The target was a sialidase domain-containing protein from Actinomycetota, possibly a single domain of the full protein. Its site was a stretch of β-sheet, rich in hydrophobic side chains and bordered by loops.

Target sequence: MAVRDPDTGAPVRTGAGLPAVAVDSSTGGNGTLYVAWADSRFSGGVRDDIALSKSTDGGLTWSTPTKVNQTTGSAPAFTPAVSVSGDGTVAVTYYDFRNNTSDPNTLPTDSWIVYSADHGATWGGEQRITPVSFDMDTAPVAPAARGHFLGEYEGLTHSGNTFLPFFAQTNSGNTANPTDIFFTTATP

Starting 63-residue minibinder: MLYRLRVDGVGTGIRRYRYRFGDLLITLFLFKEDGAIQIAQAIVRPLTDDDDDDDIQRALRAA

All structures and binding effects described here were computed, and none was measured. Below, Arg13 and all residues numbered above 100 belong to the target, and the rest to the binder.

The binder's first strand paired with the target strand carrying Ile181 and Phe183. Its third and fourth strands covered Phe166, while Glu33 and Asp34 formed salt bridges with Arg13. Each round was compared with the parent, the best design up to that point.

Round 1 put asparagine in place of Gln38, isoleucine in place of Leu60 and valine in place of Ala63. Computed binding went up. The shorter amide at 38, on the fourth strand, lost the hydrogen bond to the Glu152 side chain, kept the one to its backbone and met Tyr153. Neighbouring Ile39 gained backbone pairing with Tyr153. Positions 60 and 63 made no lasting contact, so this pairing was the likeliest cause, though no substitution was tested alone. All three were kept.

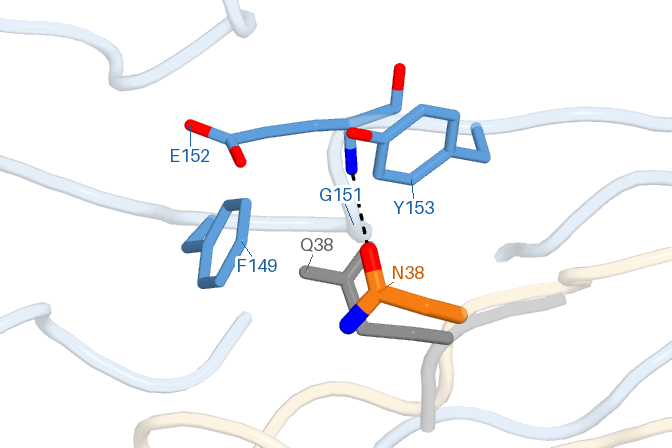
Asparagine in place of Gln38 near Glu152 and Tyr153, with the old side chain gray, the new one orange and target residues blue. Dashes in these pictures mark polar contacts in a single prediction; the description keeps to bonds found in a majority of the models.

Round 2, with asparagine in place of both Ala36 and Ile37, was predicted to be severely damaging. Asn36 hydrogen-bonded to Thr179 and the Phe149 backbone, and Asn37 still touched Ile181, but the pairing of Ile39 with Tyr153 vanished. Polar groups in this hydrophobic corner may have unsettled the fourth strand. The parent stayed.

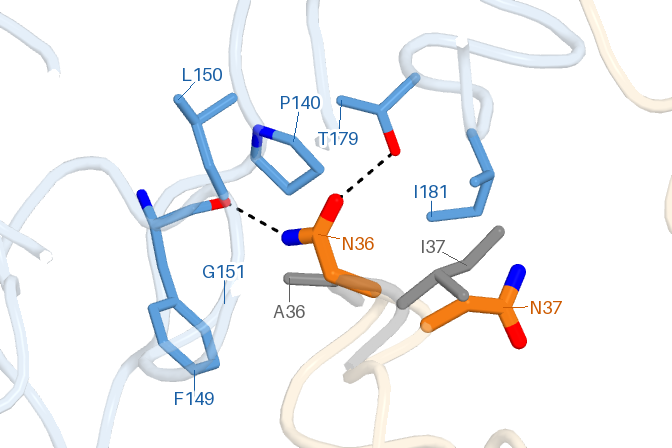
Asparagine in place of Ala36 and Ile37, near Phe149, Thr179 and Ile181.

Valine in place of Ile39 and glutamate in place of Ile43 made the round 3 design more likely to bind, by the model. Val39 gave up Phe166 but retained the Tyr153 pairing and lay against Glu154, Gly155 and Ile181. Glu43 only grazed Thr157. A smaller β-branched residue may have fitted better, and removing an unused hydrophobic side chain may also have helped. This became the parent.

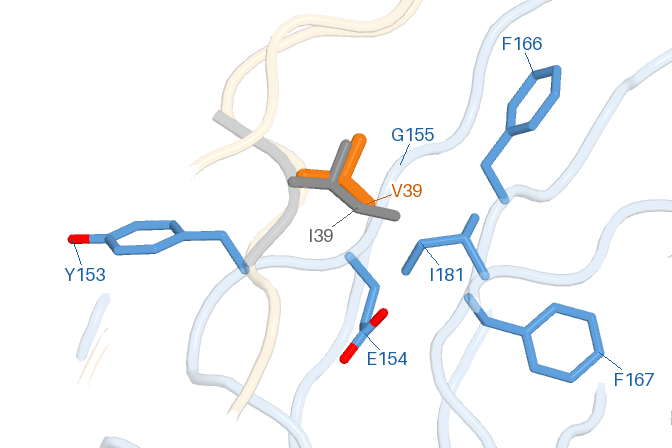
Valine in place of Ile39, among Tyr153, Gly155, Phe166 and Ile181.

Round 4 tried phenylalanine in place of Leu2 and Val39, and tryptophan in place of Phe21. Computed binding went down sharply. Phe2 additionally reached Pro131 and Gln169, and Trp21 reached Leu164. Phe39, however, touched only Tyr153 and no longer paired with it, suggesting that a ring did not fit there. Glu33 also lost its salt bridge. Nothing was retained.

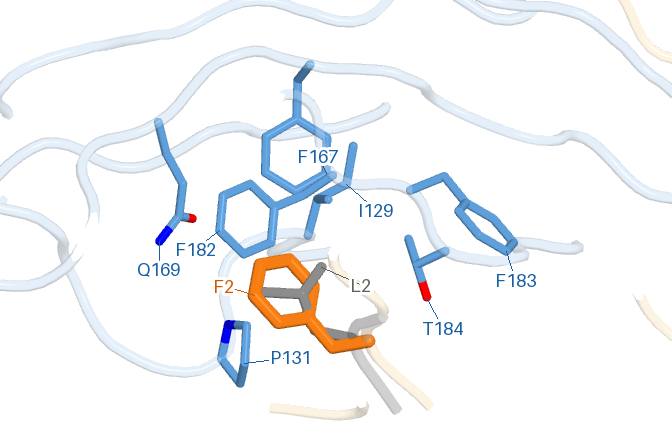
Phenylalanine in place of Leu2, near Pro131, Phe167 and Phe182.

Round 5 brought isoleucine in place of Leu5, alanine in place of Val44, proline in place of Asp53 and glutamate in place of Arg61. The set was predicted to be advantageous. Ile5, whose branching suits a strand, stayed on Phe166 and Phe183 and held Ile181 by backbone pairing alone. Val7 gained a backbone hydrogen bond to Asp180, as Arg4 lost its salt bridge there. Ala44 largely withdrew from the target, and positions 53 and 61 had no steady contact. The strands may have seated better, but credit could not be divided. All four were carried forward.

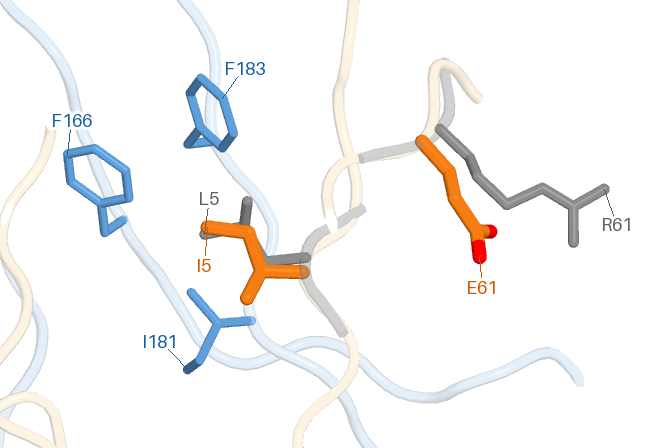
Isoleucine in place of Leu5 and glutamate in place of Arg61, with Phe166, Ile181 and Phe183.

Glutamate in place of Leu24 and tyrosine in place of Phe31, in round 6, were predicted to be tolerated, with essentially no change. Glu24 replaced a packing contact at Ser159 with a hydrogen bond, as suits a hydroxyl, while Tyr31 loosened from Tyr153. The parent was retained.

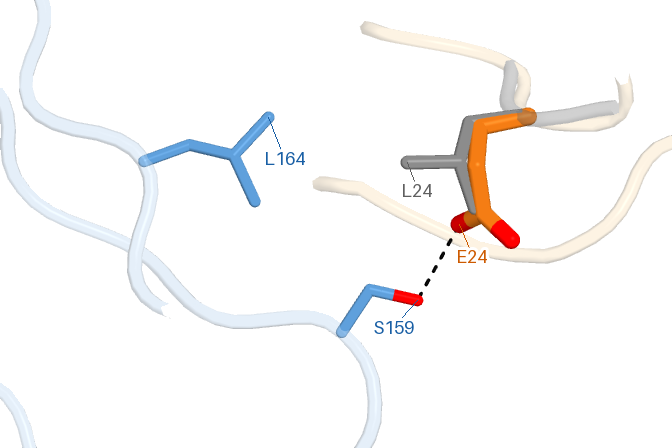
Glutamate in place of Leu24, beside Ser159 and Leu164.

With phenylalanine in place of Ile5, glutamine in place of Asn38 and isoleucine in place of Val39, round 7 was far less likely to bind, by the model. Both residues on the fourth strand lost their hydrogen bonds to Tyr153. Phe5 kept its pairing, but nearby Val7 let go of Asp180 and Ile181. Added bulk may have disturbed both strands, and the design was dropped.

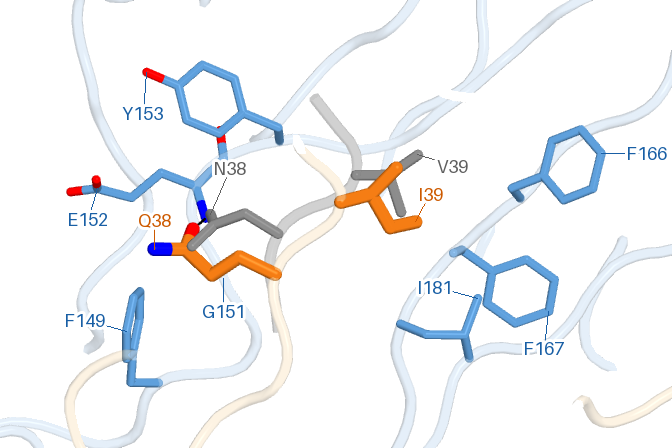
Isoleucine in place of Val39 and glutamine in place of Asn38, near Glu152, Tyr153 and Phe166.

Round 8 placed leucine in place of Phe21, phenylalanine in place of Leu24 and isoleucine in place of Ala42. Computed binding fell steeply. Ile42 reached Gly155 but lost the backbone hydrogen bond that alanine made to Thr157, perhaps by propping the strand away. Leu21 no longer reached Thr185, Ile26 left Phe183, and Phe24 found no new partner. The parent stood.

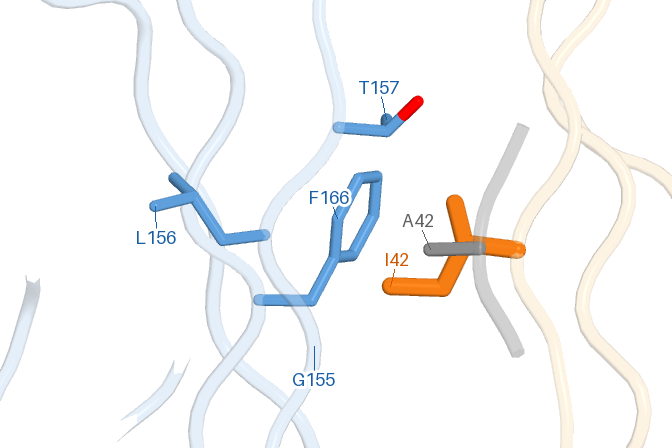
Isoleucine in place of Ala42, near Gly155, Thr157 and Phe166.

In round 9, valine in place of Phe21 and Ile60, with isoleucine in place of Ala36, was predicted to be highly damaging. Both valines still touched Phe183, but Val21 fell short of Thr185. Ile36 added Pro140 to its neighbours, while Val7 lost Asp180. Bulk at 36 or thinner cover at 21 could have been responsible. None was kept.

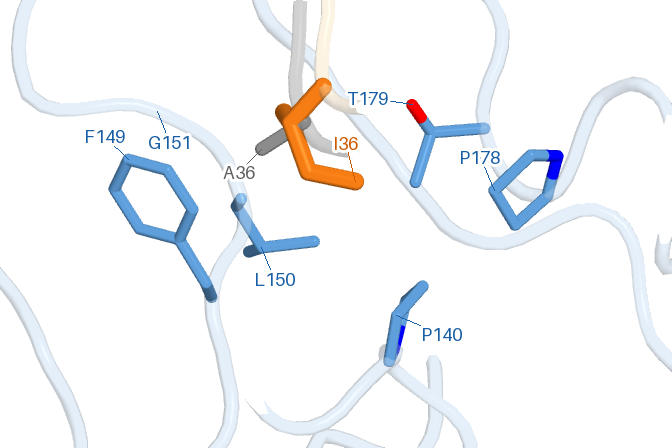
Isoleucine in place of Ala36, among Pro140, Phe149 and Leu150.

Round 10 combined tyrosine in place of Ile26, phenylalanine in place of Ala36, proline in place of Ala44 and isoleucine in place of Val63. Computed binding went far down, and the design was discarded. The model could not place the binder reliably, so contacts offered no explanation. Rings may have crowded the positions facing Phe166 and Phe149, and proline lacks the backbone NH used in strand pairing.

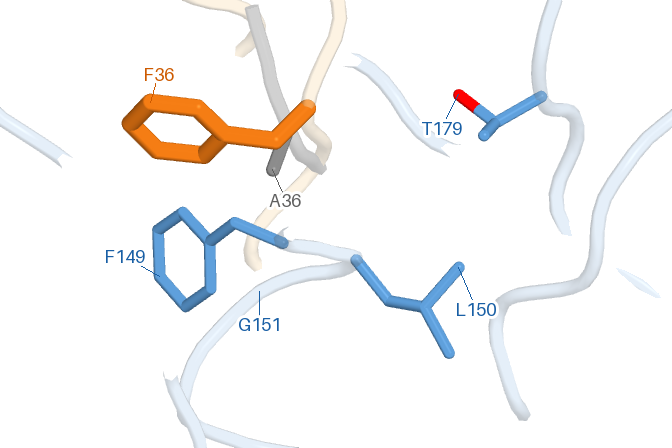
Phenylalanine in place of Ala36, with Phe149 and Leu150.

Round 11 restored starting residues: leucine in place of Ile5, isoleucine in place of Val39, valine in place of Ala44 and alanine in place of Val63. The result was less likely to bind, by the model. Ile39 and Val44 regained Phe166, yet hydrogen bonds from Asn38 to Tyr153 and from Ala42 to Thr157 disappeared. Extra packing seemed to come at the expense of close backbone approach, and the parent remained.

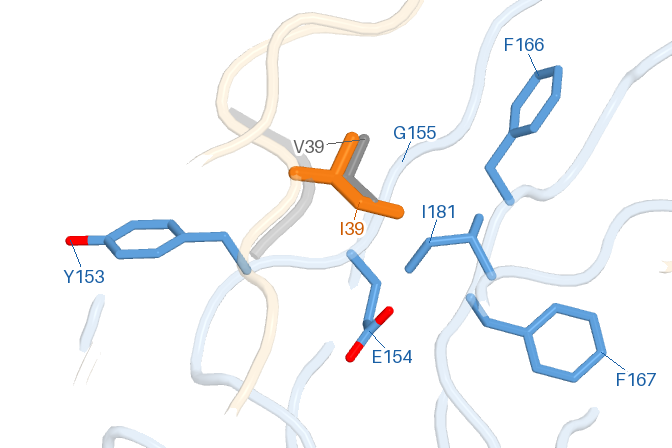
Isoleucine in place of Val39, near Tyr153, Phe166 and Ile181.

Computed binding went down in round 12, with tryptophan in place of Tyr3 and aspartate in place of Ile26. Trp3 reproduced the tyrosine's contacts with Phe183. Asp26 lost Phe183 and set a charge against Phe166, probably a poor exchange on so hydrophobic a surface. Val7 also released Asp180. Neither substitution was adopted.

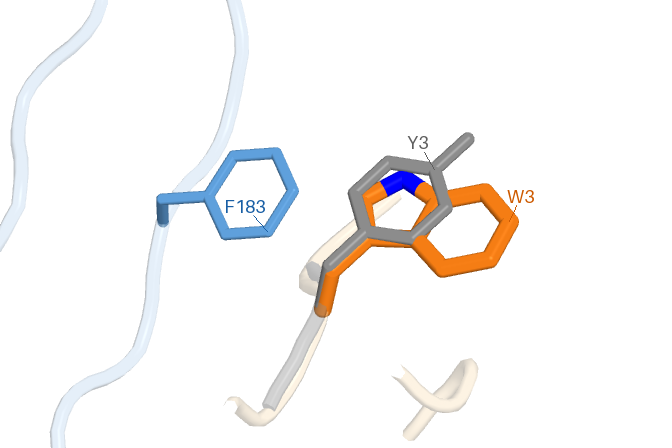
Tryptophan in place of Tyr3, beside Phe183.

Round 13 introduced tryptophan in place of Asn38, tyrosine in place of Val39, glutamate in place of Ala44 and glutamine in place of Arg45. This was predicted to be very damaging. Trp38 lay against Ala142 and Phe149, and Tyr39 touched only Tyr153, leaving neither hydrogen-bonded to the target backbone. Glu44 met Thr157 and His158, while Gln45 had no steady partner. Large rings again appeared to prevent strand pairing, and the set was rejected.

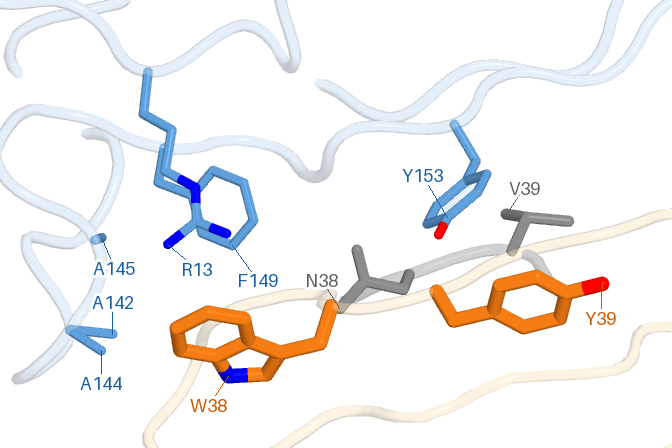
Tryptophan in place of Asn38 and tyrosine in place of Val39 near Phe149 and Tyr153, with the old binder laid onto the new pose.

Round 14 had glutamate in place of Met1, tryptophan in place of Tyr3, tyrosine in place of Arg4 and aspartate in place of Glu33. Computed binding declined. Every substituted position kept its partners, and Trp3 added Thr184. Apart from Phe21 losing Thr185, the contacts gave little to explain the drop. The parent was unchanged.

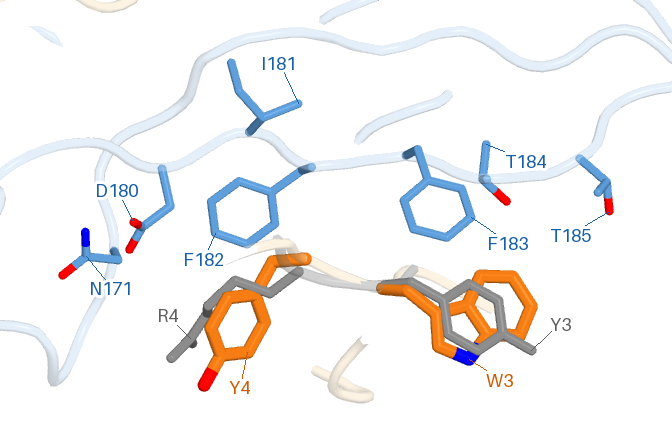
Tryptophan in place of Tyr3 and tyrosine in place of Arg4, along Asp180, Phe182 and Phe183.

Isoleucine in place of both Leu28 and Glu33, with asparagine in place of Glu43, left round 15 less likely to bind, by the model. Positions 28 and 43 kept their contacts. Ile33 rested on Phe149 and removed a like charge near Glu152, but gave up the Arg13 salt bridge. That loss, or Val7 leaving Asp180, may have outweighed the relief. The design was set aside.

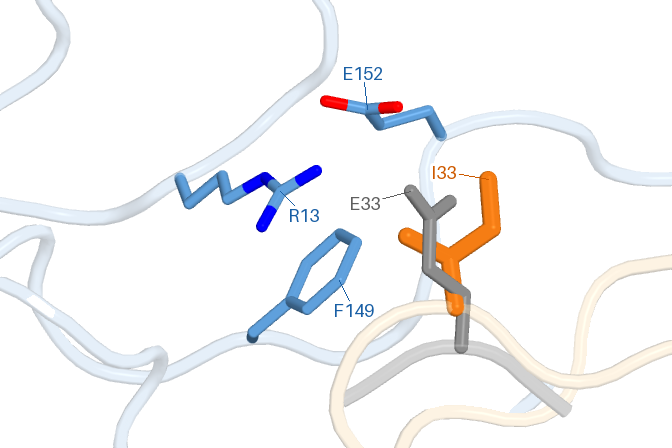
Isoleucine in place of Glu33, near Arg13, Phe149 and Glu152.

Round 16 used leucine in place of Ile26, alanine in place of Asp34 and asparagine in place of Val39, a combination predicted to be damaging. Leu26 still covered Phe166 and Phe183. Ala34, in the binder's loop, lost Arg13 and Phe149, and polar Asn39 merely brushed Tyr153. New pairing between Ile37 and Gly151 apparently did not compensate, so the parent stayed.

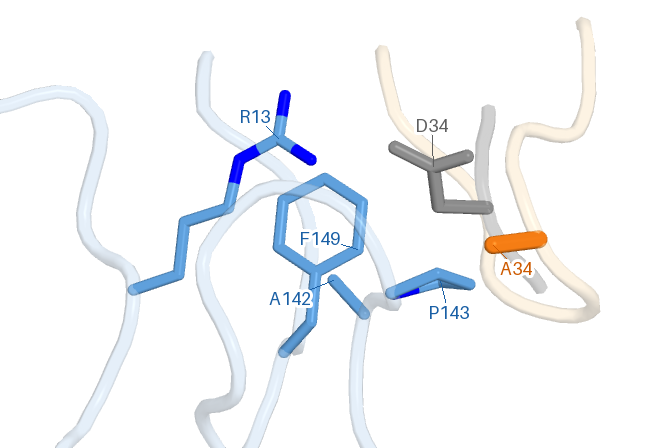
Alanine in place of Asp34, near Arg13, Pro143 and Phe149.

For leucine in place of Ala36 and alanine in place of Val39, in round 17, computed binding went down. Leu36 traded Leu150 for Pro140 and Ala142. Ala39 lost the Tyr153 pairing and its contacts with Glu154, Gly155 and Ile181, and Glu33 lost Arg13. Position 39 seemed to need some bulk, although the larger residue at 36 could equally have shifted the strand. Neither was kept.

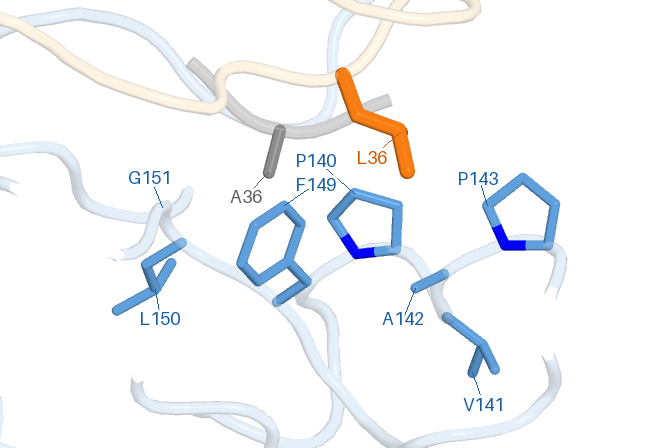
Leucine in place of Ala36, among Pro140, Ala142 and Phe149.

Round 18, with histidine in place of Val7 and lysine in place of both Asp34 and Asn38, was much less likely to bind, by the model. Lys34 put a positive charge beside Arg13, which probably repelled it, and both salt bridges were lost. Lys38 gave up the hydrogen bonds to Glu152 and Tyr153. His7 hydrogen-bonded to Asp180 but left Ile181. The parent stood.

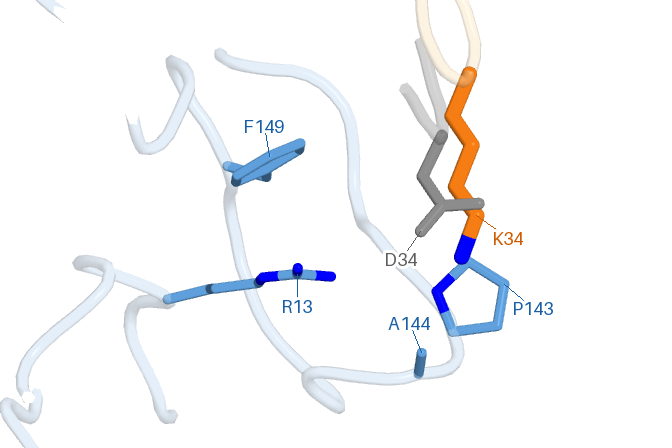
Lysine in place of Asp34, near Arg13, Pro143 and Phe149.

The best design overall came from round 5 and carried the substitutions of rounds 1, 3 and 5. Its computed binding was far above that of the start, and its interface was predicted with confidence.

Final sequence: MLYRIRVDGVGTGIRRYRYRFGDLLITLFLFKEDGAINVAQAEARPLTDDDDPDDIQRAIEAV

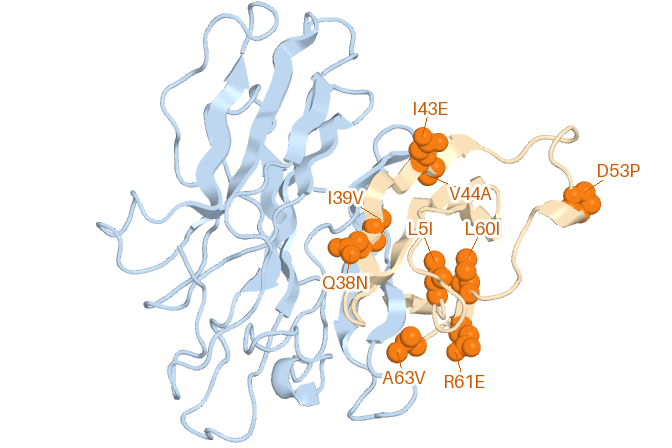
The whole final complex, with the target pale blue, the binder pale orange and side chains that differ from the start as orange spheres.

Because substitutions always came in groups, preferences at single positions remained inferences. The predictions favored a binder held by backbone hydrogen bonds along two strands: Met1, Tyr3, Ile5 and Val7 against the target's Asp180 to Thr184, and Asn38, Val39 and Ala42 against Glu152, Tyr153 and Thr157. On the latter strand they favored compact side chains, with alanine at 36, 42 and 44, a short amide at 38 and valine at 39.

They also favored hydrophobic cover for Phe166, Ile181 and Phe183 from Ile5, Phe21, Ile26, Leu28 and Ile37, and acidic residues at 33 and 34 facing Arg13. Position 24 at the rim could be polar. The things to avoid were rings or added bulk at 36, 38, 39 and 42, polar groups on the hydrophobic patch, a positive charge near Arg13, and extra side-chain contacts gained at the cost of backbone pairing.